# Mutating a nanobody against a RuvB-like helicase

A leucine lies at the centre of a helical patch on our target, a RuvB-like helicase from jawed vertebrates (possibly just one domain of it). Our binder is a nanobody. Every structure and outcome here is a computed prediction, and none comes from an assay.

Target: MPMLEREIIKIRAQTEGISISEEALNHLGEIGTKTTLRYSVQLLTPANLLAKINGKDSIEKEHVEEISELFYDAKSSAKILADQQDKYMK

Starting nanobody: QVQLVESGGGLVQAGDSLRLSCAASGRTEDDFADGWFRQALGKEREFVAVIILIINRPYYTDSVKGRFTISRDNAKNTVYLQMNSLKPEDTAVYYCARSSGRSTSGRSVTAAFDYWGQGTQVTVSS

Co-folded model of the target and the binder:
């Protein structure tokens, strides 16, 4: 249920001292439902840094969207490169 | 404990290019972001460029967009700042910094960074 995952994510944000808008929090809850709660919680720290880079006091929905899209692609790409490097270097 | 050492600073003329390097040593498993910051005389330290490592995406302060490029060499555990078309306004002490992702208090980009180098002076004359 997105409400339960939303509340767990909210508690984690509070514990880390991360300010997050209601819309962004709802979006993270939806992401967690469609993927995993662990994945959605992992987005908080990079989204928070992105908010600061953009001069915002709180994580907005746009920050979550940017991080979630790029986080998955970058993680997959880094693994592929690491596997290829190991294979061809030894 | 991680130690960060900047190099490549110096005195150059407006329009010149300069490349800063930041070599990291010591053990760390918590590489979340790398950054370059600068502090001009009489001003507060400001972010210049940041890479968020897990998405491999660079971000720049407005005044350096199109002129500066942050990059990293994972094999050497080294972060670079390529500075092109330098202006006198770029004169500052440049610091490299690293974030473990555990420091979240404060409102500034600077507050997110745990480890800091000692700084390297960049001076751009007219």
């Amino acid at each position: 249920m997105p409400m339960l995952e939303r509340e767990i994510i909210k508690i984690r944000a509070q514990t880390e001292g991360i300010s997050i808008s209601e819309e962004a929090l709802n979006h993270l809850g939806e992401i967690g439902t469609k993927t995993t709660l662990r994945y959605s919680v992992q987005l908080l720290t990079p989204a928070n840094l992105l908010a600061k880079i953009n001069g915002k006091d709180s994580i907005e929905k746009e920050h979550v969207e940017e991080i979630s899209e790029l986080f998955y692609d970058a993680k997959s790409s880094a693994k592929i490169l690491a596997d290829q490097q190991d294979k061809y270097m030894k | 404990q991680v130690q960060l050492v900047e190099s490549g600073g110096g005195l150059v003329q407006a329009g010149d290019s300069l490349r800063l390097s930041c070599a990291a040593s010591g053990r760390t498993e918590d590489d979340f972001a790398d950054g370059w910051f600068r502090q001009a005389l009489g001003k507060e330290r400001e972010f210049v460029a940041v890479i968020i490592l897990i998405i491999n995406r660079p971000y720049y302060t407005d005044s350096v967009k199109g002129r500066f490029t942050i990059s990293r060499d994972n094999a050497k555990n080294t972060v670079y700042l390529q500075m092109n078309s330098l202006k006198p306004e770029d004169t500052a002490v440049y610091y490299c910094a690293r974030s473990s992702g555990r420091s979240t208090s404060g409102r500034s980009v600077t507050a997110a960074f745990d480890y800091w180098g000692q700084g390297t002076q960049v001076t751009v004359s007219s």

Numbering is sequential along each chain, with no antibody scheme. That leucine is the target's Leu49, with Pro46, Leu50, Lys52 and Ile53 nearby and the acidic Glu66 on a neighbouring helix. Each variant mutates the working design, our best nanobody so far, and is compared with it.

1. Does A112L favour binding or disfavour it, given that Ala112 in CDR3 only grazes the target's Leu49 and Lys52? It favours it, by prediction. Leucine rests against both, and the binder's Phe113 now meets Leu49, so the longer side chain probably fills a hydrophobic gap. We keep it.

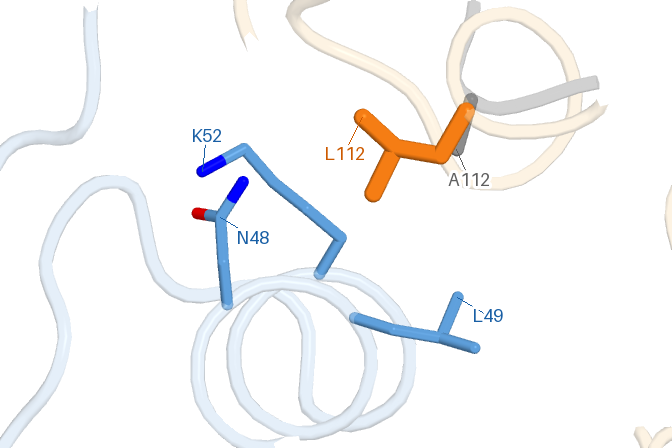
A112L beside Asn48, Leu49 and Lys52, with the old side chain gray, the new one orange and target residues blue. Dashes in these pictures mark polar contacts in a single prediction; the text counts only contacts that most of the models share.

2. What's the verdict on Y59V+G101N+L112V? Tyr59 in CDR2 lies against the target's Leu50, Ile53 and Glu66, hydrogen-bonding to the last; Gly101 skims Thr45, and Leu112 covers Leu49 and Lys52. Very unfavourable, with no reliable complex predicted. Shortening two interface side chains plausibly leaves holes, though we cannot single out one mutation.

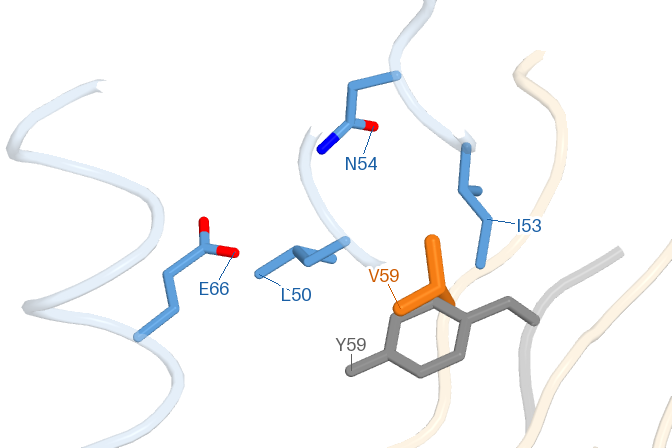
Y59V with target Leu50, Ile53, Asn54 and Glu66.

3. Is T104P+L112F better, worse or a tie? Thr104 in CDR3 hydrogen-bonds to the target's Glu16 and Asn48 and touches Ile18, while Leu112 meets Leu49 and Lys52. A predicted tie. Proline loses the Glu16 hydrogen bonds but touches Thr45; phenylalanine adds Asn48 as the binder's Phe113 leaves Leu49. Gains and losses may cancel, and the working design stays.

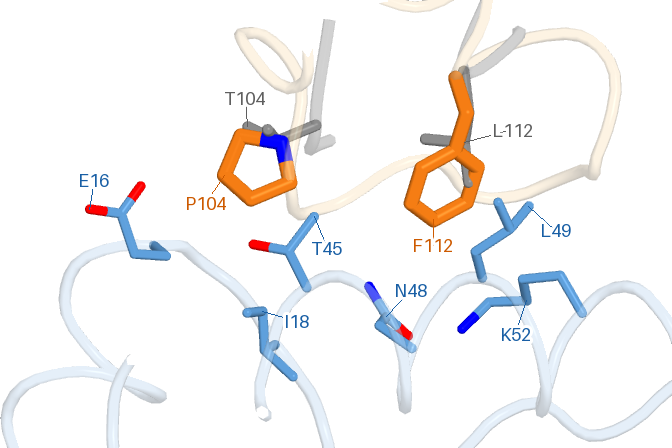
T104P+L112F, overlaid on the earlier binder, near target Glu16, Thr45, Asn48 and Leu49.

4. Will the target be bound less tightly after V109W, which replaces a CDR3 valine nestled against its Lys52 and Ile53? Yes, far less tightly in the prediction, which finds no convincing placement. The indole ring is probably too large for the space valine occupies.

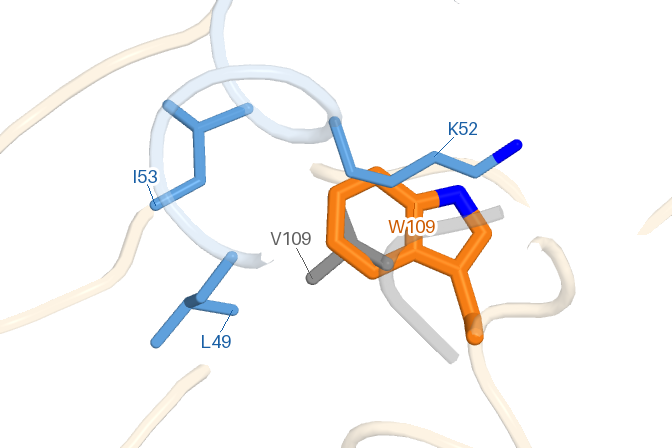
V109W with target Leu49, Lys52 and Ile53.

5. Could you say whether R57K is favourable, when Arg57 in CDR2 both lies along the target's Glu66 and forms a salt bridge with it? No, it is predicted to be unfavourable. Lysine keeps the bridge but loses the packing, suggesting that arginine's broad, flat tip offers more than charge.

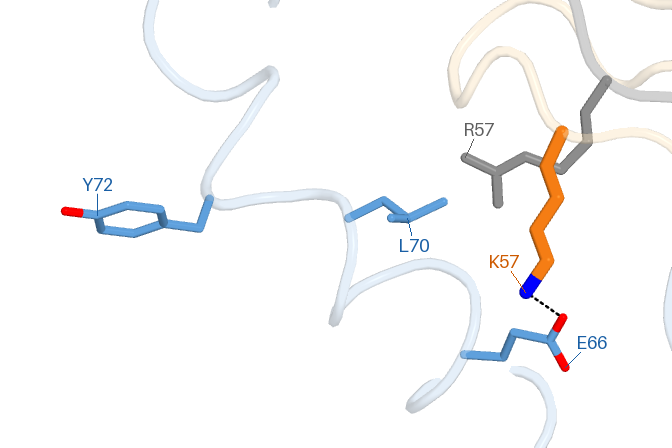
R57K with target Glu66, Leu70 and Tyr72.

6. Does I54L help or hinder, where Ile54 in CDR2 lightly brushes the target's Leu43, Pro46 and Ile67? It hinders predicted binding. Leucine meets Phe71, while the binder's Ile52 and Ile55 both lose Ile67. Moving a branch point seems enough to unsettle this loop.

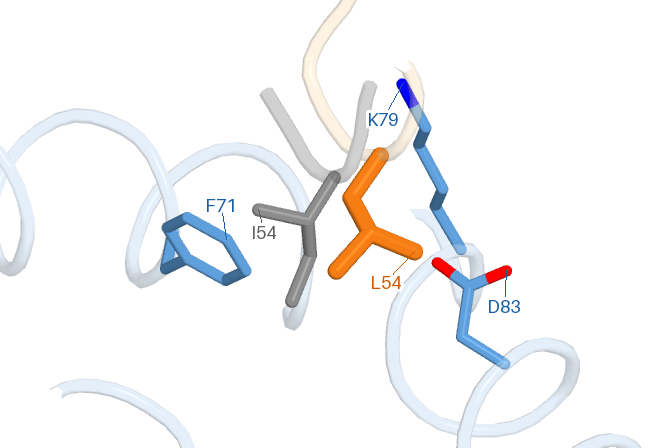
I54L, overlaid on the earlier binder, with target Phe71, Lys79 and Asp83.

7. What should we expect of I55N+G106Y+L112W? Ile55 sits against the target's Ile67, Gly106 grazes Lys52, and Leu112 covers Leu49 and Lys52. Much weaker predicted binding, with no trustworthy arrangement. A polar amide on a greasy surface could be responsible, as could either bulky ring.

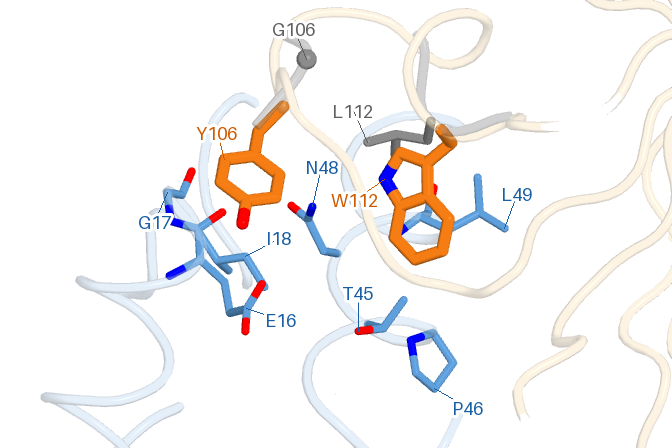
L112W and G106Y, placed on the earlier pose, near target Glu16, Thr45, Asn48 and Leu49.

8. Better, worse or a tie for F32Y+S108T+T110V? Phe32 in CDR1 rests on the target's Thr45 and Pro46; in CDR3, Ser108 skims Lys52 and Thr110 has no lasting contact. Better, as computed. The contacts are essentially unchanged and do not explain the gain. All three mutations enter the working design.

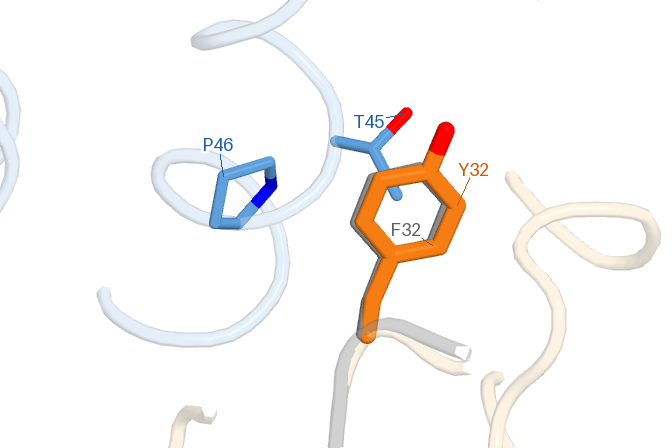
F32Y, overlaid on the earlier binder, with target Thr45 and Pro46.

9. Will S105G loosen the hold, given that Ser105 in CDR3 touches the target's Gly17? No, predicted binding is about equally tight. Glycine only brushes Glu16 and Gly17, so the serine side chain apparently adds little. We do not adopt it.

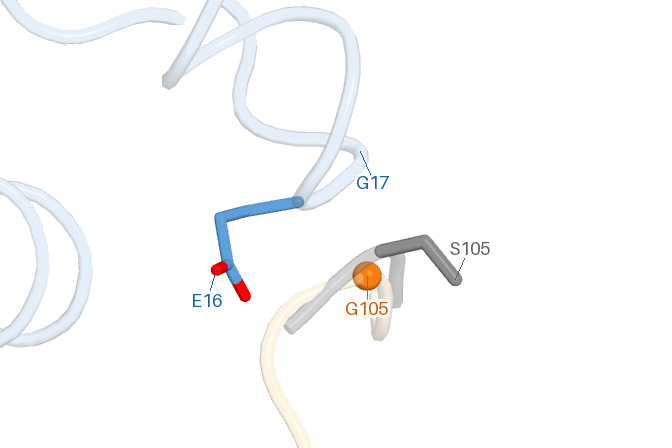
S105G with target Glu16 and Gly17.

10. Is Y32K+L53R+Y59W a favourable change? Tyr32 covers the target's Thr45 and Pro46, the binder's Leu53 has no regular partner, and Tyr59 meets Leu50, Ile53 and Glu66. No, the prediction is strongly unfavourable. Lysine gives up Pro46, tryptophan loses Glu66 and its hydrogen bond, and Arg57 loses a salt bridge to the target's Glu69. These losses may all contribute.

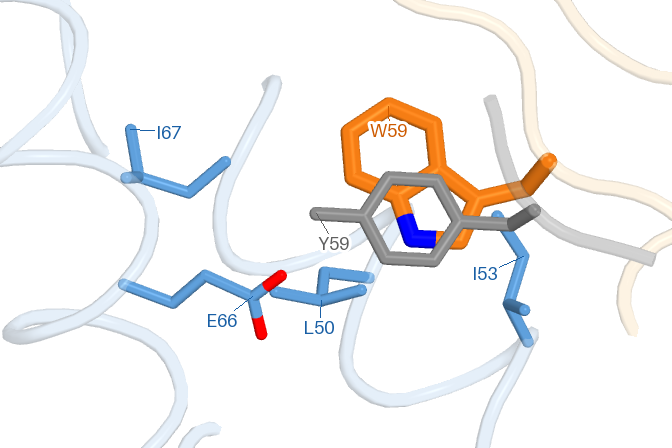
Y59W with target Leu50, Ile53, Glu66 and Ile67.

11. Does T28P+V50D+S105R favour binding? Thr28 in CDR1 stays clear of the target, Val50 in CDR2 touches its Ile53, and Ser105 its Gly17. It heavily disfavours it, and no dependable complex is predicted. Burying aspartate's charge against isoleucine is a likely cost, though untested alone.

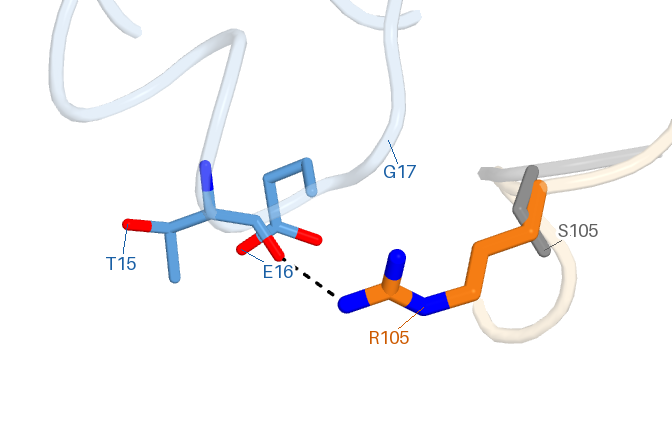
S105R with target Thr15, Glu16 and Gly17.

12. What's the verdict on S99L+T104A? Ser99 in CDR3 makes no steady contact, whereas Thr104 hydrogen-bonds to the target's Glu16 and Asn48 and touches Ile18. Favourable: predicted binding improves. Leucine reaches Thr45 and Leu49, while alanine lets go of the target. New hydrophobic burial may outweigh the lost hydrogen bonds, but the mutations come as a pair, and we keep both.

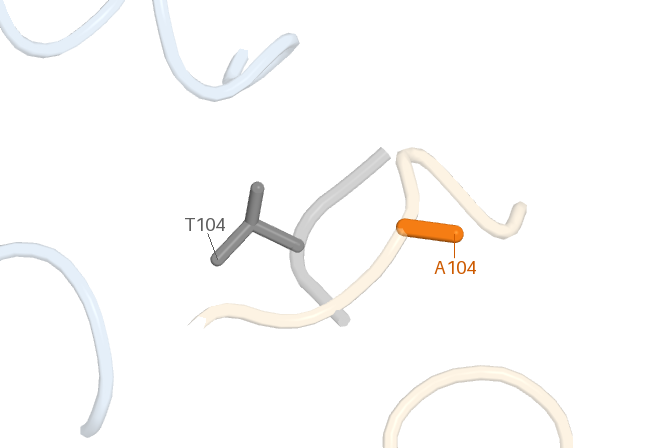
T104A, overlaid on the earlier binder, with no target residue close enough to draw.

13. How would you tag S105G now that Ser105 only skims the target's Glu16 and Gly17? A computed tie. Glycine just brushes Glu16, again suggesting that little depends on this side chain. The serine stays.

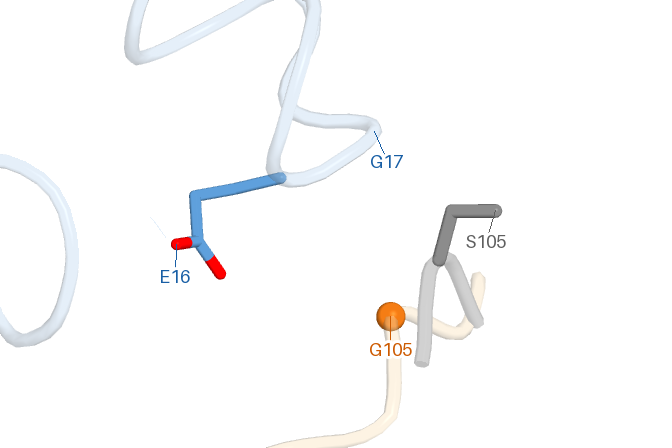
S105G beside target Glu16 and Gly17.

14. Will the target be bound less tightly after Y32T+R57P+G106Y? Tyr32 rests on its Thr45 and Pro46, Arg57 pairs with Glu66 and Glu69, and Gly106 grazes Lys52. Yes, far less tightly, with no credible binding mode predicted. Losing the ring or the charge could explain it, as could crowding at 106.

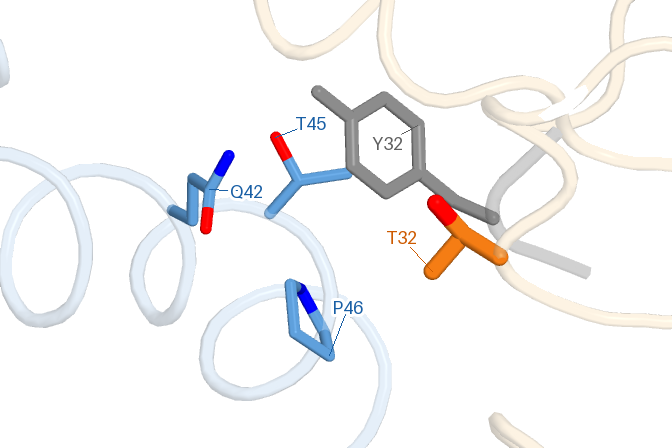
Y32T with target Gln42, Thr45 and Pro46.

15. Could you say whether S105G+R107S is favourable? Ser105 skims the target's Glu16 and Gly17, and Arg107, also in CDR3, skims Lys52. It is predicted to be neutral. The replacements touch the same residues just as lightly, so both positions seem peripheral. We keep neither.

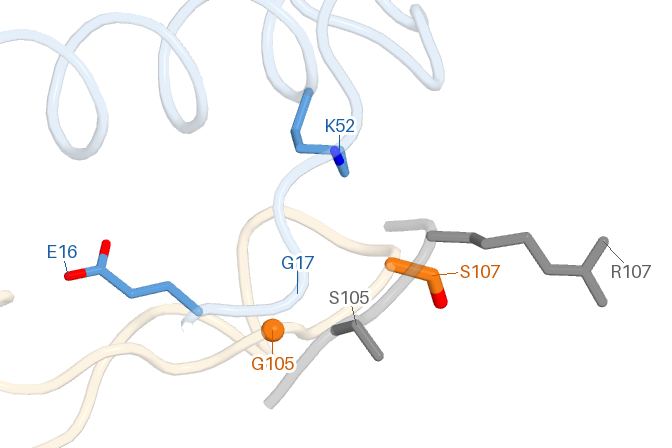
S105G+R107S with target Glu16, Gly17 and Lys52.

16. Does I52L+I55M+R107S help or hinder? Ile52 in CDR2 lies against the target's Leu49 and Ile67, Ile55 against Glu66 and Ile67, and Arg107 grazes Lys52. It hinders predicted binding. Leu52 makes only glancing contact, Met55 shifts to Leu70 and Phe71, and Arg57 loses Glu69. Since R107S was tolerated in the previous variant, the CDR2 mutations are the likelier cause.

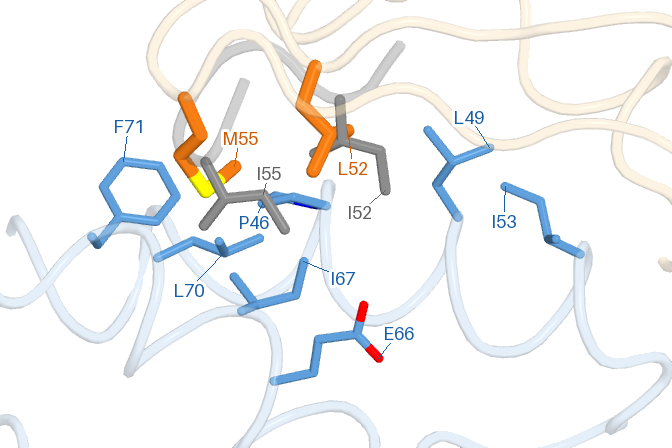
I55M and I52L among target Leu49, Glu66, Ile67, Leu70 and Phe71.

17. What's the verdict on L99V+R107Y, where Leu99 presses against the target's Thr45 and Leu49 and Arg107 brushes Lys52? Very unfavourable, with much weaker predicted binding. Valine hardly reaches leucine's partners, and tyrosine still only brushes Lys52. Lost reach at 99 is the natural inference, though tyrosine may share the blame.

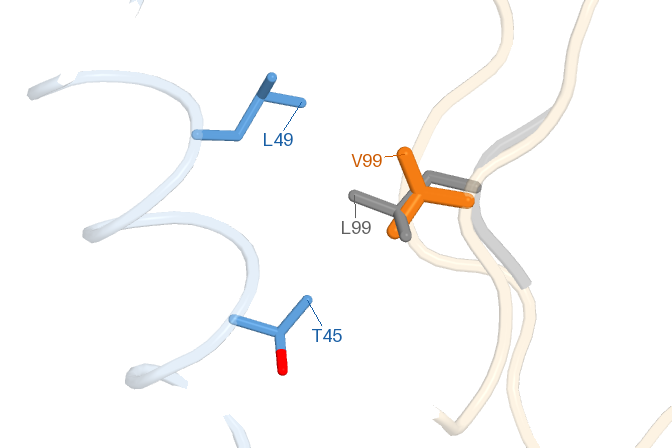
L99V with target Thr45 and Leu49.

18. Is D30S better, worse or a tie, given that Asp30 in CDR1 just grazes the target's Lys87? A predicted tie. Serine grazes Tyr88 instead, so the charge probably contributes little. The working design stands.

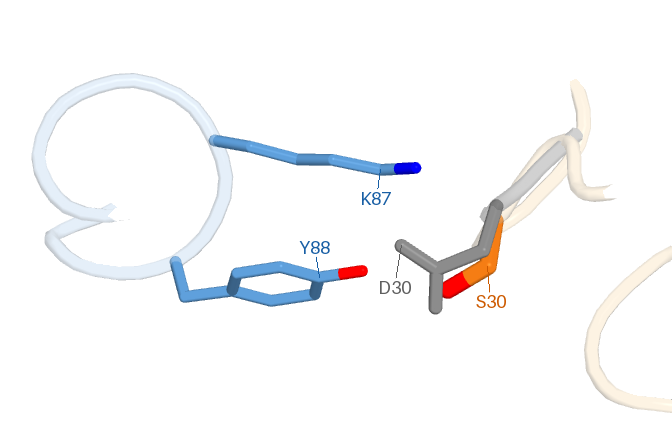
D30S with target Lys87 and Tyr88.

The best design overall is variant 12, carrying F32Y+S99L+T104A+S108T+T110V+A112L. It is predicted to bind far better than the starting nanobody, with a confidently modelled interface.

Final nanobody: QVQLVESGGGLVQAGDSLRLSCAASGRTEDDYADGWFRQALGKEREFVAVIILIINRPYYTDSVKGRFTISRDNAKNTVYLQMNSLKPEDTAVYYCARLSGRSASGRTVVALFDYWGQGTQVTVSS

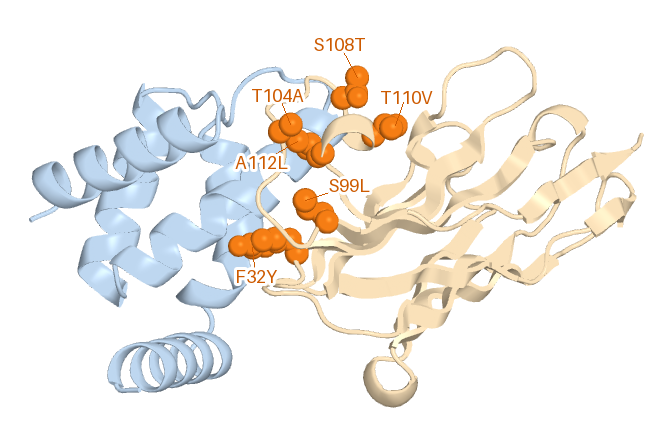
The final complex, with the target pale blue, the binder pale orange and side chains that differ from the start as orange spheres.

So what does this target want? The predictions favour close hydrophobic cover of its Leu49, supplied by the binder's Ile52, Leu99, Leu112 and Phe113. They favour an aromatic ring at 32 over Thr45 and Pro46, and compact valines at 50 and 109 against Ile53, which framework Phe47 also touches. In CDR2, they prefer isoleucines at 52, 54 and 55, arginine at 57 for the target's Glu66 and Glu69, and tyrosine at 59 to combine packing with a hydrogen bond to Glu66.

Binder positions 30, 105 and 107 tolerate smaller side chains, and Thr104's hydrogen bonds appear dispensable. The predictions argue against bulk at 109 and against even conservative swaps at 54 and 57. Less certainly, since these mutations come in groups, they warn against shortening 99 or 112, placing tyrosine at 106, and putting polar or charged groups on the hydrophobic patch.